# Side-chain edits in a minibinder against a Pseudomonas PbsX family regulator

The site on this Pseudomonas PbsX family transcriptional regulator posed a problem of mixed chemistry. A binder had to cover a hydrophobic helical stretch, meet the backbone and polar side chains of the adjoining loop, and accommodate helices bearing both arginines and acidic residues. All structures and binding effects described here were predicted by computation, not measured.

Target sequence: MFNVASSFLLQESQMELNDALGQALRNARLRKGFTQEDFGGISSRTYISSLERGMKAVTVNKLATIAEMMDVHPLSILAEGFALQSGTSLDALLARVKKELSDD

Starting binder sequence: SLDELDEEYFTTKEALRNLRRSFIEALKKGMSEEEYESFVKEGREYLSRIDELRELIKEEQAQ

Computed backbone of the complex, before any changes:
Amino acid sequence: MFNVASSFLLQESQMELNDALGQALRNARLRKGFTQEDFGGISSRTYISSLERGMKAVTVNKLATIAEMMDVHPLSILAEGFALQSGTSLDALLARVKKELSDD
Amino acid sequence: SLDELDEEYFTTKEALRNLRRSFIEALKKGMSEEEYESFVKEGREYLSRIDELRELIKEEQAQ
């Protein structure tokens, strides 16, 4: 009874990649105290909003530019985004990355 | 306006995330059938509004 009708409430962590990266960007922006308007000169408010809502894919170069403006390493945003997408802890994700880079 | 739609989009998504966390906690404590139906109804309303907001934002951006 409870499990079938409510399965969408149990989907804690299977986000599409653009959604997950957008949420991670928004989380980083809010932690650093930036508004969506604070990126004028490199990205419009409308573009930042679209990224955060998962409506557009961001390039690595653009992500790096946005992150550096906030004094955040772009890998911090990527790591949170992939952790959100897969529903794993950040610690588990980073341990896996470190192991893979060591194993060749 | 686009600003108002964007704000409601994030507020609604945050509300759904909060509802999901509350639902999981209620499962651990045990919940009544009335509580269960309330969670499902509210969750469906948030999902429906999110879909609607995506369409409204697309329409606003096309102008």
């Amino acid at each position: 009874m409870f499990n079938v009708a409510s399965s969408f409430l149990l989907q804690e962590s299977q986000m599409e990649l653009n959604d997950a990266l957008g949420q991670a960007l928004r989380n980083a922006r809010l932690r650093k105290g930036f508004t969506q308007e604070d990126f004028g000169g490199i990205s419009s408010r409308t573009y930042i909003s679209s990224l955060e809502r998962g409506m557009k894919a961001v390039t690595v170069n653009k992500l790096a530019t946005i992150a550096e403006m906030m004094d955040v390493h772009p890998l911090s945003i990527l790591a949170e985004g992939f952790a959100l997408q897969s529903g794993t802890s950040l610690d588990a994700l980073l341990a896996r990355v470190k192991k893979e880079l060591s194993d060749d | 306006s686009l600003d108002e739609l964007d704000e409601e989009y994030f507020t609604t998504k945050e509300a759904l995330r909060n509802l999901r966390r509350s639902f999981i906690e209620a499962l651990k404590k045990g919940m009544s059938e009335e509580e269960y139906e309330s969670f499902v109804k509210e969750g469906r309303e948030y999902l429906s509004r999110i879909d609607e907001l995506r369409e409204l934002i697309k329409e606003e951006q096309a102008q």

The 63-residue binder faced the target with two helices. Each mutant was made from the best design up to that point, called the template, and all edits were in the binder.

## Glu33Lys

Binder Glu33, in helix 2, only grazed target Met1. At first pass, Glu33Lys seemed neutral for predicted binding, and the template was kept. The lysine found no lasting partner, suggesting that charge mattered little at this peripheral position.

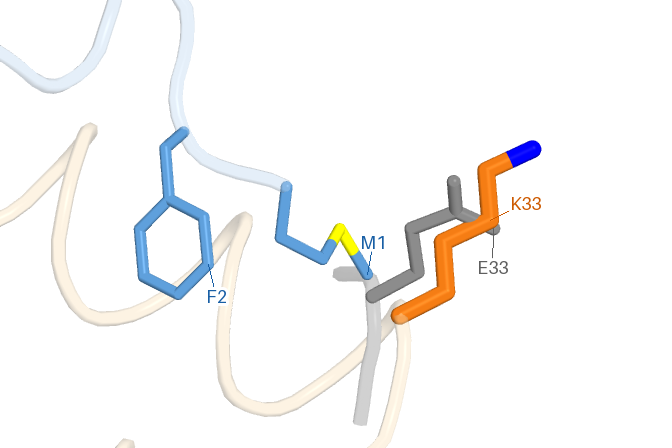
Glu33Lys is shown with target Met1 and Phe2, with the old side chain gray, the new one orange and target residues blue. Here and below, any dashes link polar atoms that lie close in one sampled model; only those that persist from model to model count as bonds in the text.

## Arg54Asn

Binder Arg54, in helix 2, made marginal contact with target Met55. Taken alone, Arg54Asn was predicted to bind more tightly than the template, and the mutant replaced it. The asparagine hydrogen-bonded to target Arg53. A neutral amide probably suited that positively charged neighbor better than another arginine did.

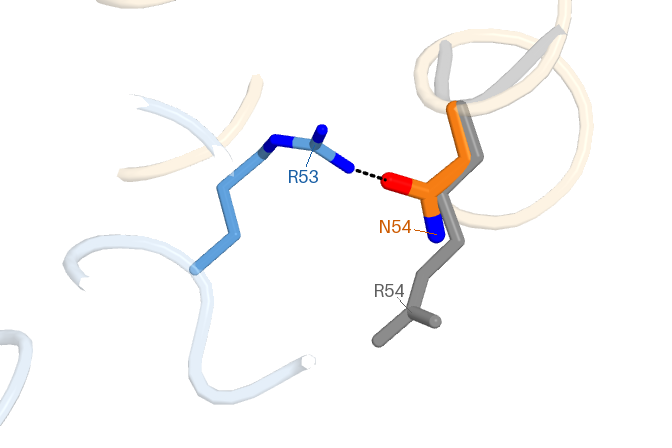
Arg54Asn is shown with target Arg53, with the old binder laid onto the new pose.

## Phe10Lys

Binder Phe10, in helix 1, rested against target Arg26, Glu52 and Arg53. With Phe10Lys, engagement was expected to be preserved, and the template stayed unchanged. The lysine lay against target Gln23 and Glu52 and hydrogen-bonded to the latter's backbone, while binder Asp3 switched its salt bridge from target Arg45 to Arg26. New polar contacts may have offset the loss of the ring.

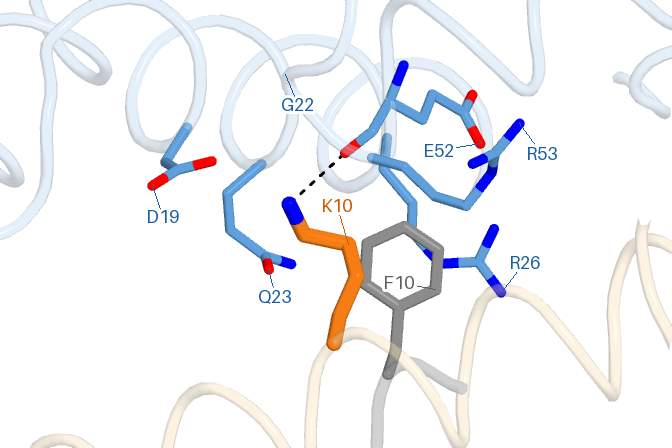
Phe10Lys is shown with target Gln23, Arg26, Glu52 and Arg53.

## Asp6Glu + Leu16Ala + Leu27Arg

In helix 1, binder Asp6 formed a salt bridge with target Arg26 and a hydrogen bond with target Gln36. Binder Leu16 had no consistent contact, and binder Leu27 leaned on target Phe2. Carrying all three edits, the binder was predicted to bind more readily and became the template.

The new glutamate hydrogen-bonded to target Gln36 and Ser49, though it remained near the like charge of target Glu52. The alanine settled against target Phe8, and the arginine only brushed target Leu10. Binder Arg20 also gained contacts with target Phe8 and Gln11. A longer acid and a closer fit around the target's ring may have contributed, but no edit was tested separately.

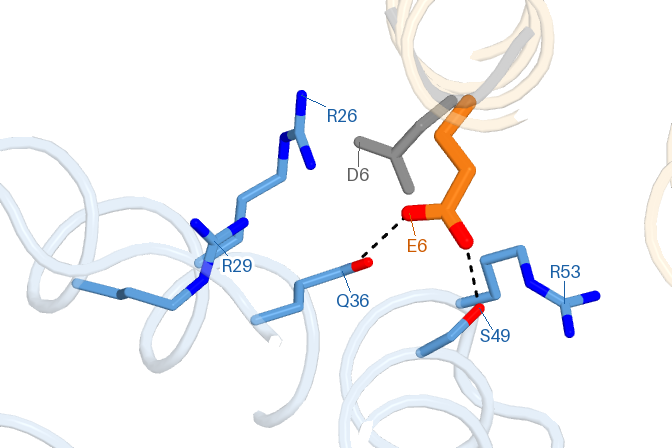
Asp6Glu is shown with target Arg26, Arg29, Gln36, Ser49 and Arg53.

## Arg17Tyr

Binder Arg17, in helix 1, lay against target Met15. The computed verdict on Arg17Tyr was that it stabilized binding, and the edit was carried forward. The tyrosine contacted target Phe8, Gln14, Met15 and Asp19, and hydrogen-bonded to target Asp19 and the Glu16 backbone. A broad ring tipped with a hydroxyl apparently matched both the nonpolar and the polar parts of this surface.

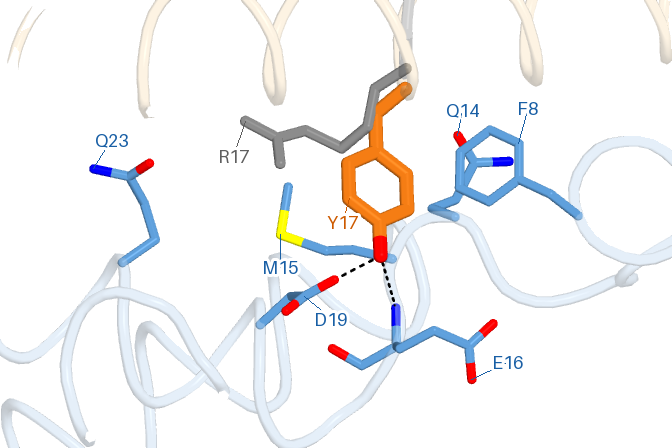
Arg17Tyr is shown with target Phe8, Gln14, Met15, Glu16 and Asp19.

## Ile24His

Binder Ile24, in helix 1, skimmed target Gln11 and Gln14. On a quick assessment, Ile24His seemed to help predicted binding, and the mutant became the template. The histidine hydrogen-bonded to the backbone of target Leu9 and Gln11. Binder Arg20 regained contact with target Leu9, while binder Arg21 stopped resting on target Gln14. A polar side chain probably suited this exposed helix end better than a purely hydrophobic one.

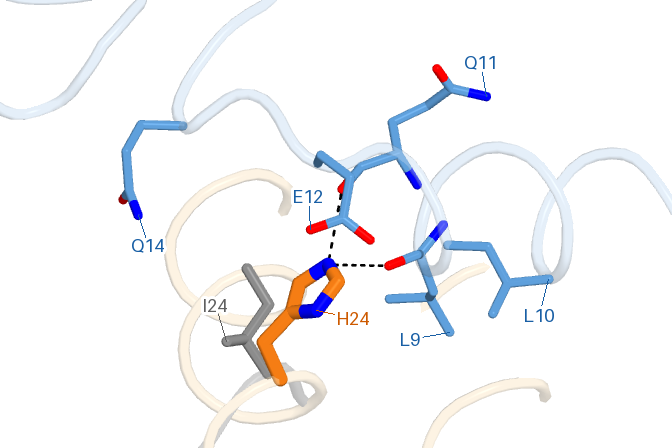
Ile24His is shown with target Leu9, Leu10, Gln11, Glu12 and Gln14.

## Ala16Leu + Tyr17Ser + Gln61Glu

Binder Ala16 sat against target Phe8, and binder Tyr17 spanned that ring, the loop and target Asp19. In helix 2, binder Gln61 touched target Thr46 and hydrogen-bonded to target Ser49. Taken as a whole, the mutant was predicted to bind far less tightly than the template and was dropped.

The serine made no stable contact, the leucine only grazed target Phe8, and the glutamate formed a salt bridge with target Arg45. Removal of the tyrosine was a plausible main cause, although the three effects could not be separated.

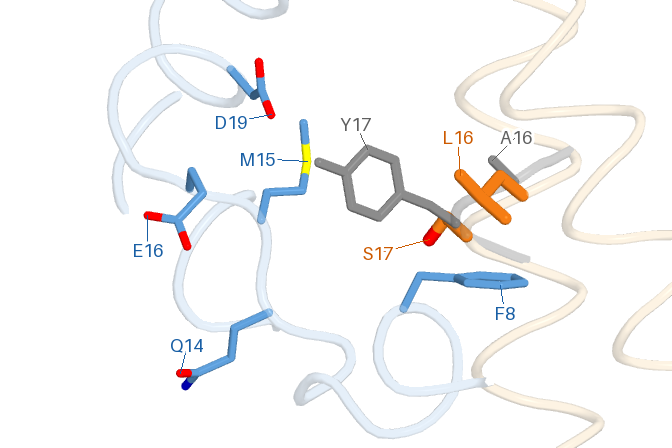
Tyr17Ser and Ala16Leu are shown with target Phe8, Gln14, Met15, Glu16 and Asp19.

## Arg20Gln

Binder Arg20, in helix 1, lay along target Phe8, Leu9 and Gln11. It also hydrogen-bonded to target Ser13 and the Phe8 backbone, and formed a salt bridge with target Glu16. With Arg20Gln, engagement was expected to be severely impaired, so the template was retained. The glutamine kept the contacts with target Phe8 and Leu9 but lost those with the loop, presumably for want of arginine's reach and charge.

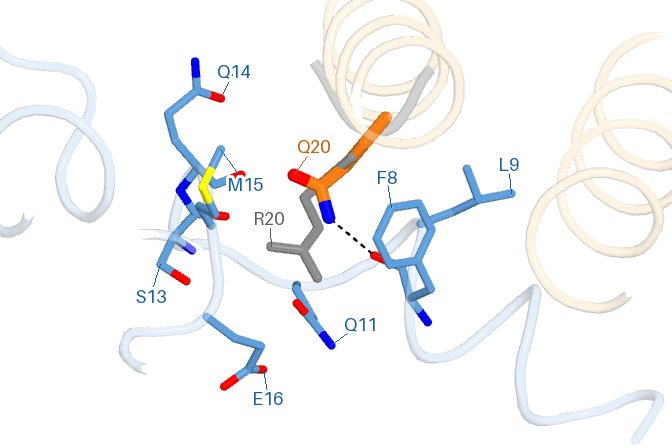
Arg20Gln is shown with target Phe8, Leu9, Gln11, Ser13 and Glu16.

## Asp3Glu + Glu6Thr + Leu47Ile

In helix 1, binder Asp3 paired with target Arg45. Binder Glu6 paired with target Arg26 in this template and hydrogen-bonded to target Gln36 and Ser49. In helix 2, binder Leu47 covered target Val4, Ala5 and Phe8. Once edited, the binder was predicted to bind much less readily and was set aside.

The glutamate at position 3 had no steady partner, and the threonine scarcely reached target Arg26, whereas the isoleucine kept the leucine's contacts. The lost polar interactions offered the likeliest explanation, but no single edit could be blamed.

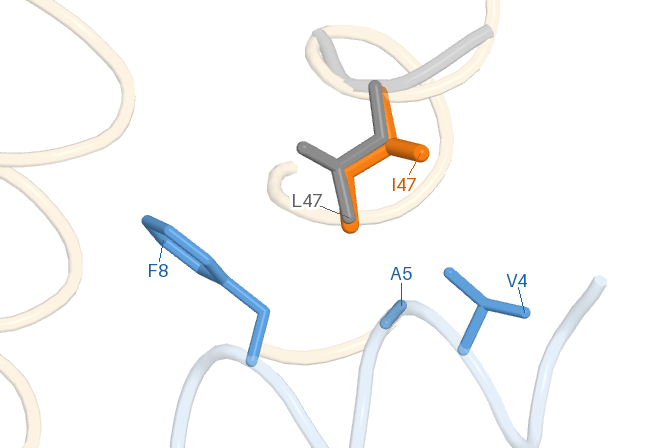
Leu47Ile is shown with target Val4, Ala5 and Phe8.

## Tyr17Lys

Binder Tyr17 contacted target Phe8, Asp19 and the loop from Gln14 to Glu16. Computation judged Tyr17Lys strongly destabilizing for binding, and the template stood. The lysine touched only target Met15, as the original arginine had, and binder Lys13 and Arg20 lost some contacts. A flexible cation apparently could not replace the ring and hydroxyl, even near acidic target residues.

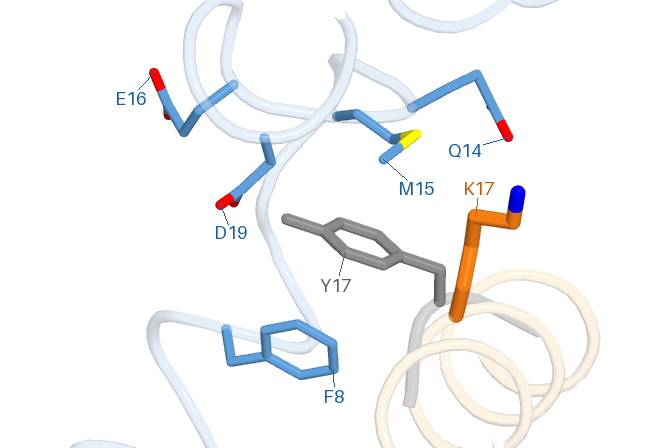
Tyr17Lys is shown with target Phe8, Gln14, Met15, Glu16 and Asp19.

## Phe10Leu

Binder Phe10 still rested against target Arg26, Glu52 and Arg53. At first pass, Phe10Leu seemed to hurt predicted binding greatly, and it was not adopted. The leucine reached only target Arg26. Since lysine had been tolerated in an earlier template, the position probably needed enough length to reach target Glu52, and hydrophobicity alone did not suffice.

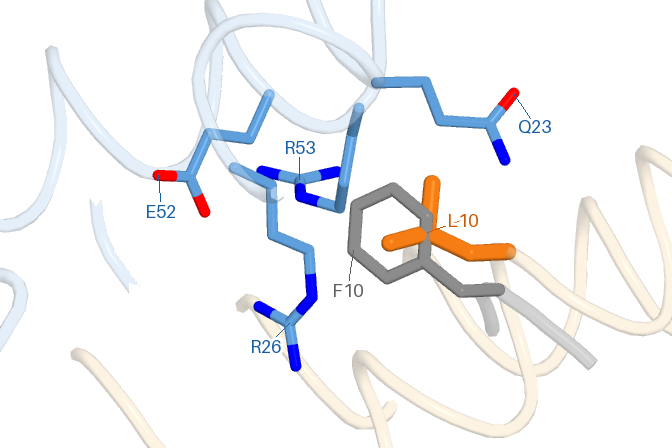
Phe10Leu is shown with target Gln23, Arg26, Glu52 and Arg53.

## Asp3Tyr

Binder Asp3 formed a salt bridge with target Arg45. Taken alone, Asp3Tyr was predicted to bind about as tightly as the template, which was kept. The tyrosine made no persistent contact, so the salt bridge appeared dispensable. By inference, the large loss in the earlier mutant containing Asp3Glu owed more to its other edits, perhaps Glu6Thr.

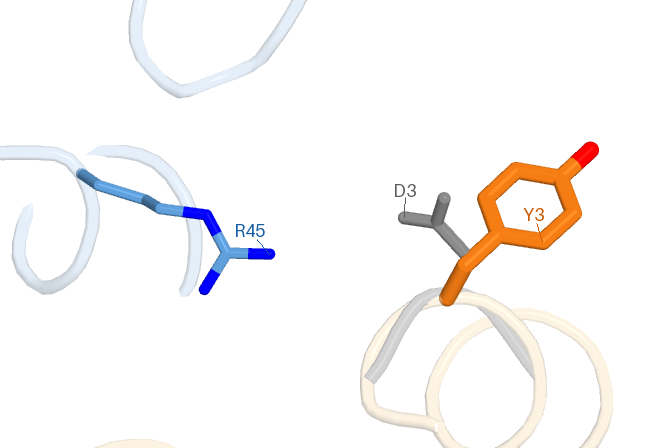
Asp3Tyr is shown with target Arg45.

## Tyr9Phe

Binder Tyr9, in helix 1, lay against target Arg53 and hydrogen-bonded to its backbone. With Tyr9Phe, engagement was expected to be preserved, and the template did not change. The phenylalanine kept the ring contact without the hydrogen bond, suggesting that the hydroxyl added little.

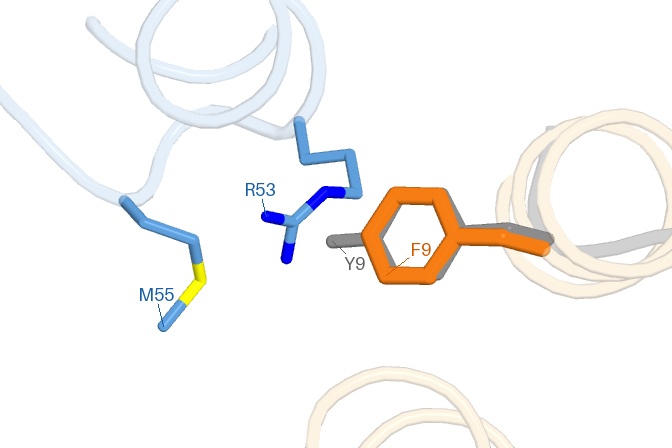
Tyr9Phe is shown with target Arg53 and Met55.

## Tyr17Arg + His24Ile + Arg44Glu

Binder Tyr17 bridged target Phe8, the loop and Asp19, while binder His24 bonded to the backbone of target Leu9 and Gln11. Binder Arg44, in helix 2, brushed target Ala5. With these edits, the binder was predicted to bind far less readily and was discarded.

The arginine touched only target Met15, the isoleucine grazed target Leu9, and the glutamate rested on target Ala5. Two edits reversed earlier gains, which probably explained the decline and left the effect of Arg44Glu unresolved.

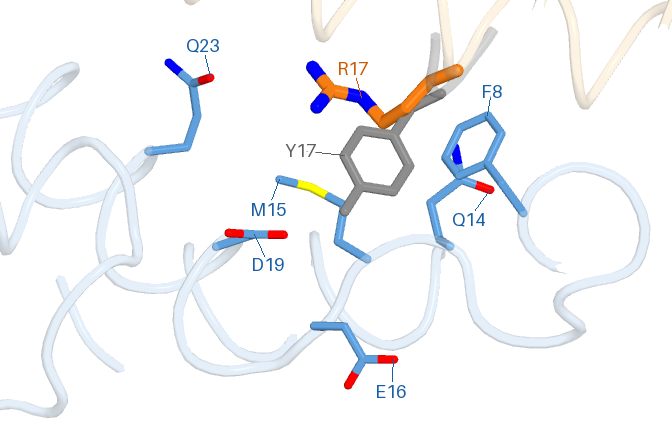
Tyr17Arg is shown with target Phe8, Gln14, Met15, Glu16 and Asp19.

## His24Thr

Binder His24 hydrogen-bonded to the backbone of target Leu9 and Gln11. The computed verdict on His24Thr was neutral for binding, and histidine stayed in the template. The threonine only skimmed target Leu9, but binder Arg21 and Arg27 settled against target Gln14 and Leu10, respectively. Those contacts may have compensated, or polarity here may have mattered more than the particular hydrogen bonds.

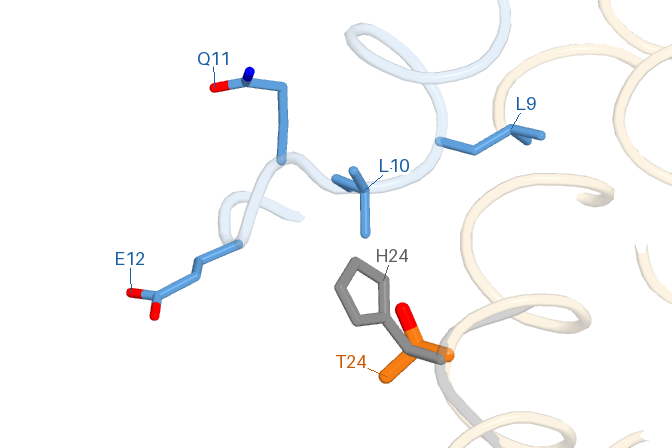
His24Thr is shown with target Leu9, Leu10, Gln11 and Glu12.

## Leu2Val

Binder Leu2, at the start of helix 1, leaned on target Arg45. On a quick assessment, Leu2Val seemed neutral for predicted binding and was not carried forward. The valine kept the same contact, so a shorter nonpolar side chain apparently sufficed.

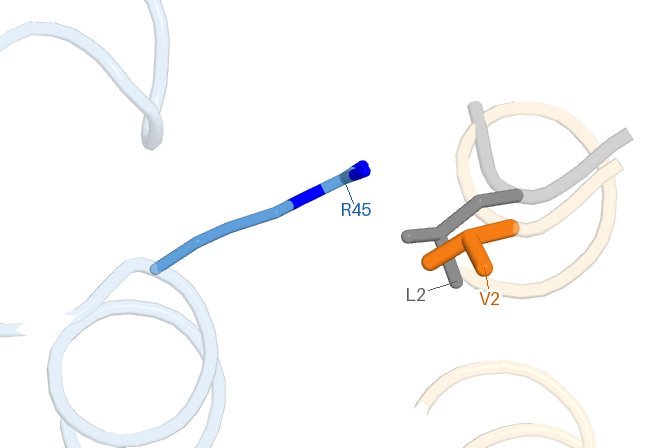
Leu2Val is shown with target Arg45.

## The final design

The best design combined Asp6Glu + Leu16Ala + Arg17Tyr + Ile24His + Leu27Arg + Arg54Asn. It was predicted to bind far better than the starting binder, and its interface was modelled with confidence.

Final binder sequence: SLDELEEEYFTTKEAAYNLRRSFHEARKKGMSEEEYESFVKEGREYLSRIDELNELIKEEQAQ

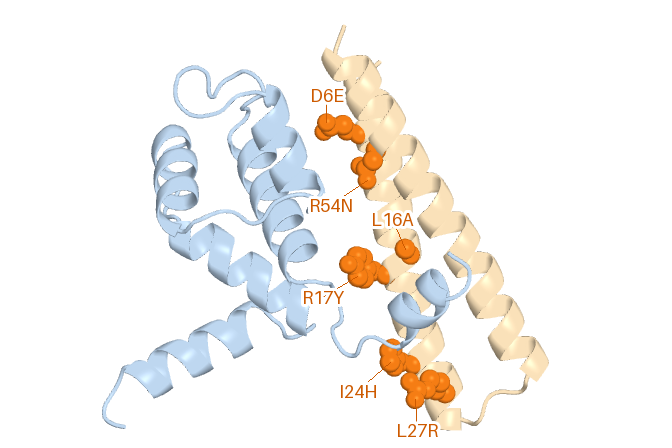
The final complex is shown with the target pale blue, the binder pale orange and the side chains that differ from the start as orange spheres.

## What this target wants from a binder

The predictions favored an interface centered on binder positions 10, 17 and 20. Tyrosine at 17 combined ring packing with hydrogen bonds, and arginine at 20 reached from target Phe8 into the polar loop. Position 10 accepted phenylalanine or lysine, both of which reached target Glu52.

Around this core, the predictions favored a neutral amide at binder position 54 and a polar residue at 24. Glutamate at 6, alanine at 16 and arginine at 27 were supported only as a group. Binder Leu19, Phe23 and Leu47 covered the target's hydrophobic stretch, although their individual contributions were not tested. Binder positions 2, 3, 9 and 33 each tolerated the single edit tried there.

The predictions argued most strongly against a flexible cation at binder position 17, a shorter neutral residue such as glutamine at 20, and leucine at 10. In each case, a side chain that had joined several parts of the target gave way to one that reached only some of them.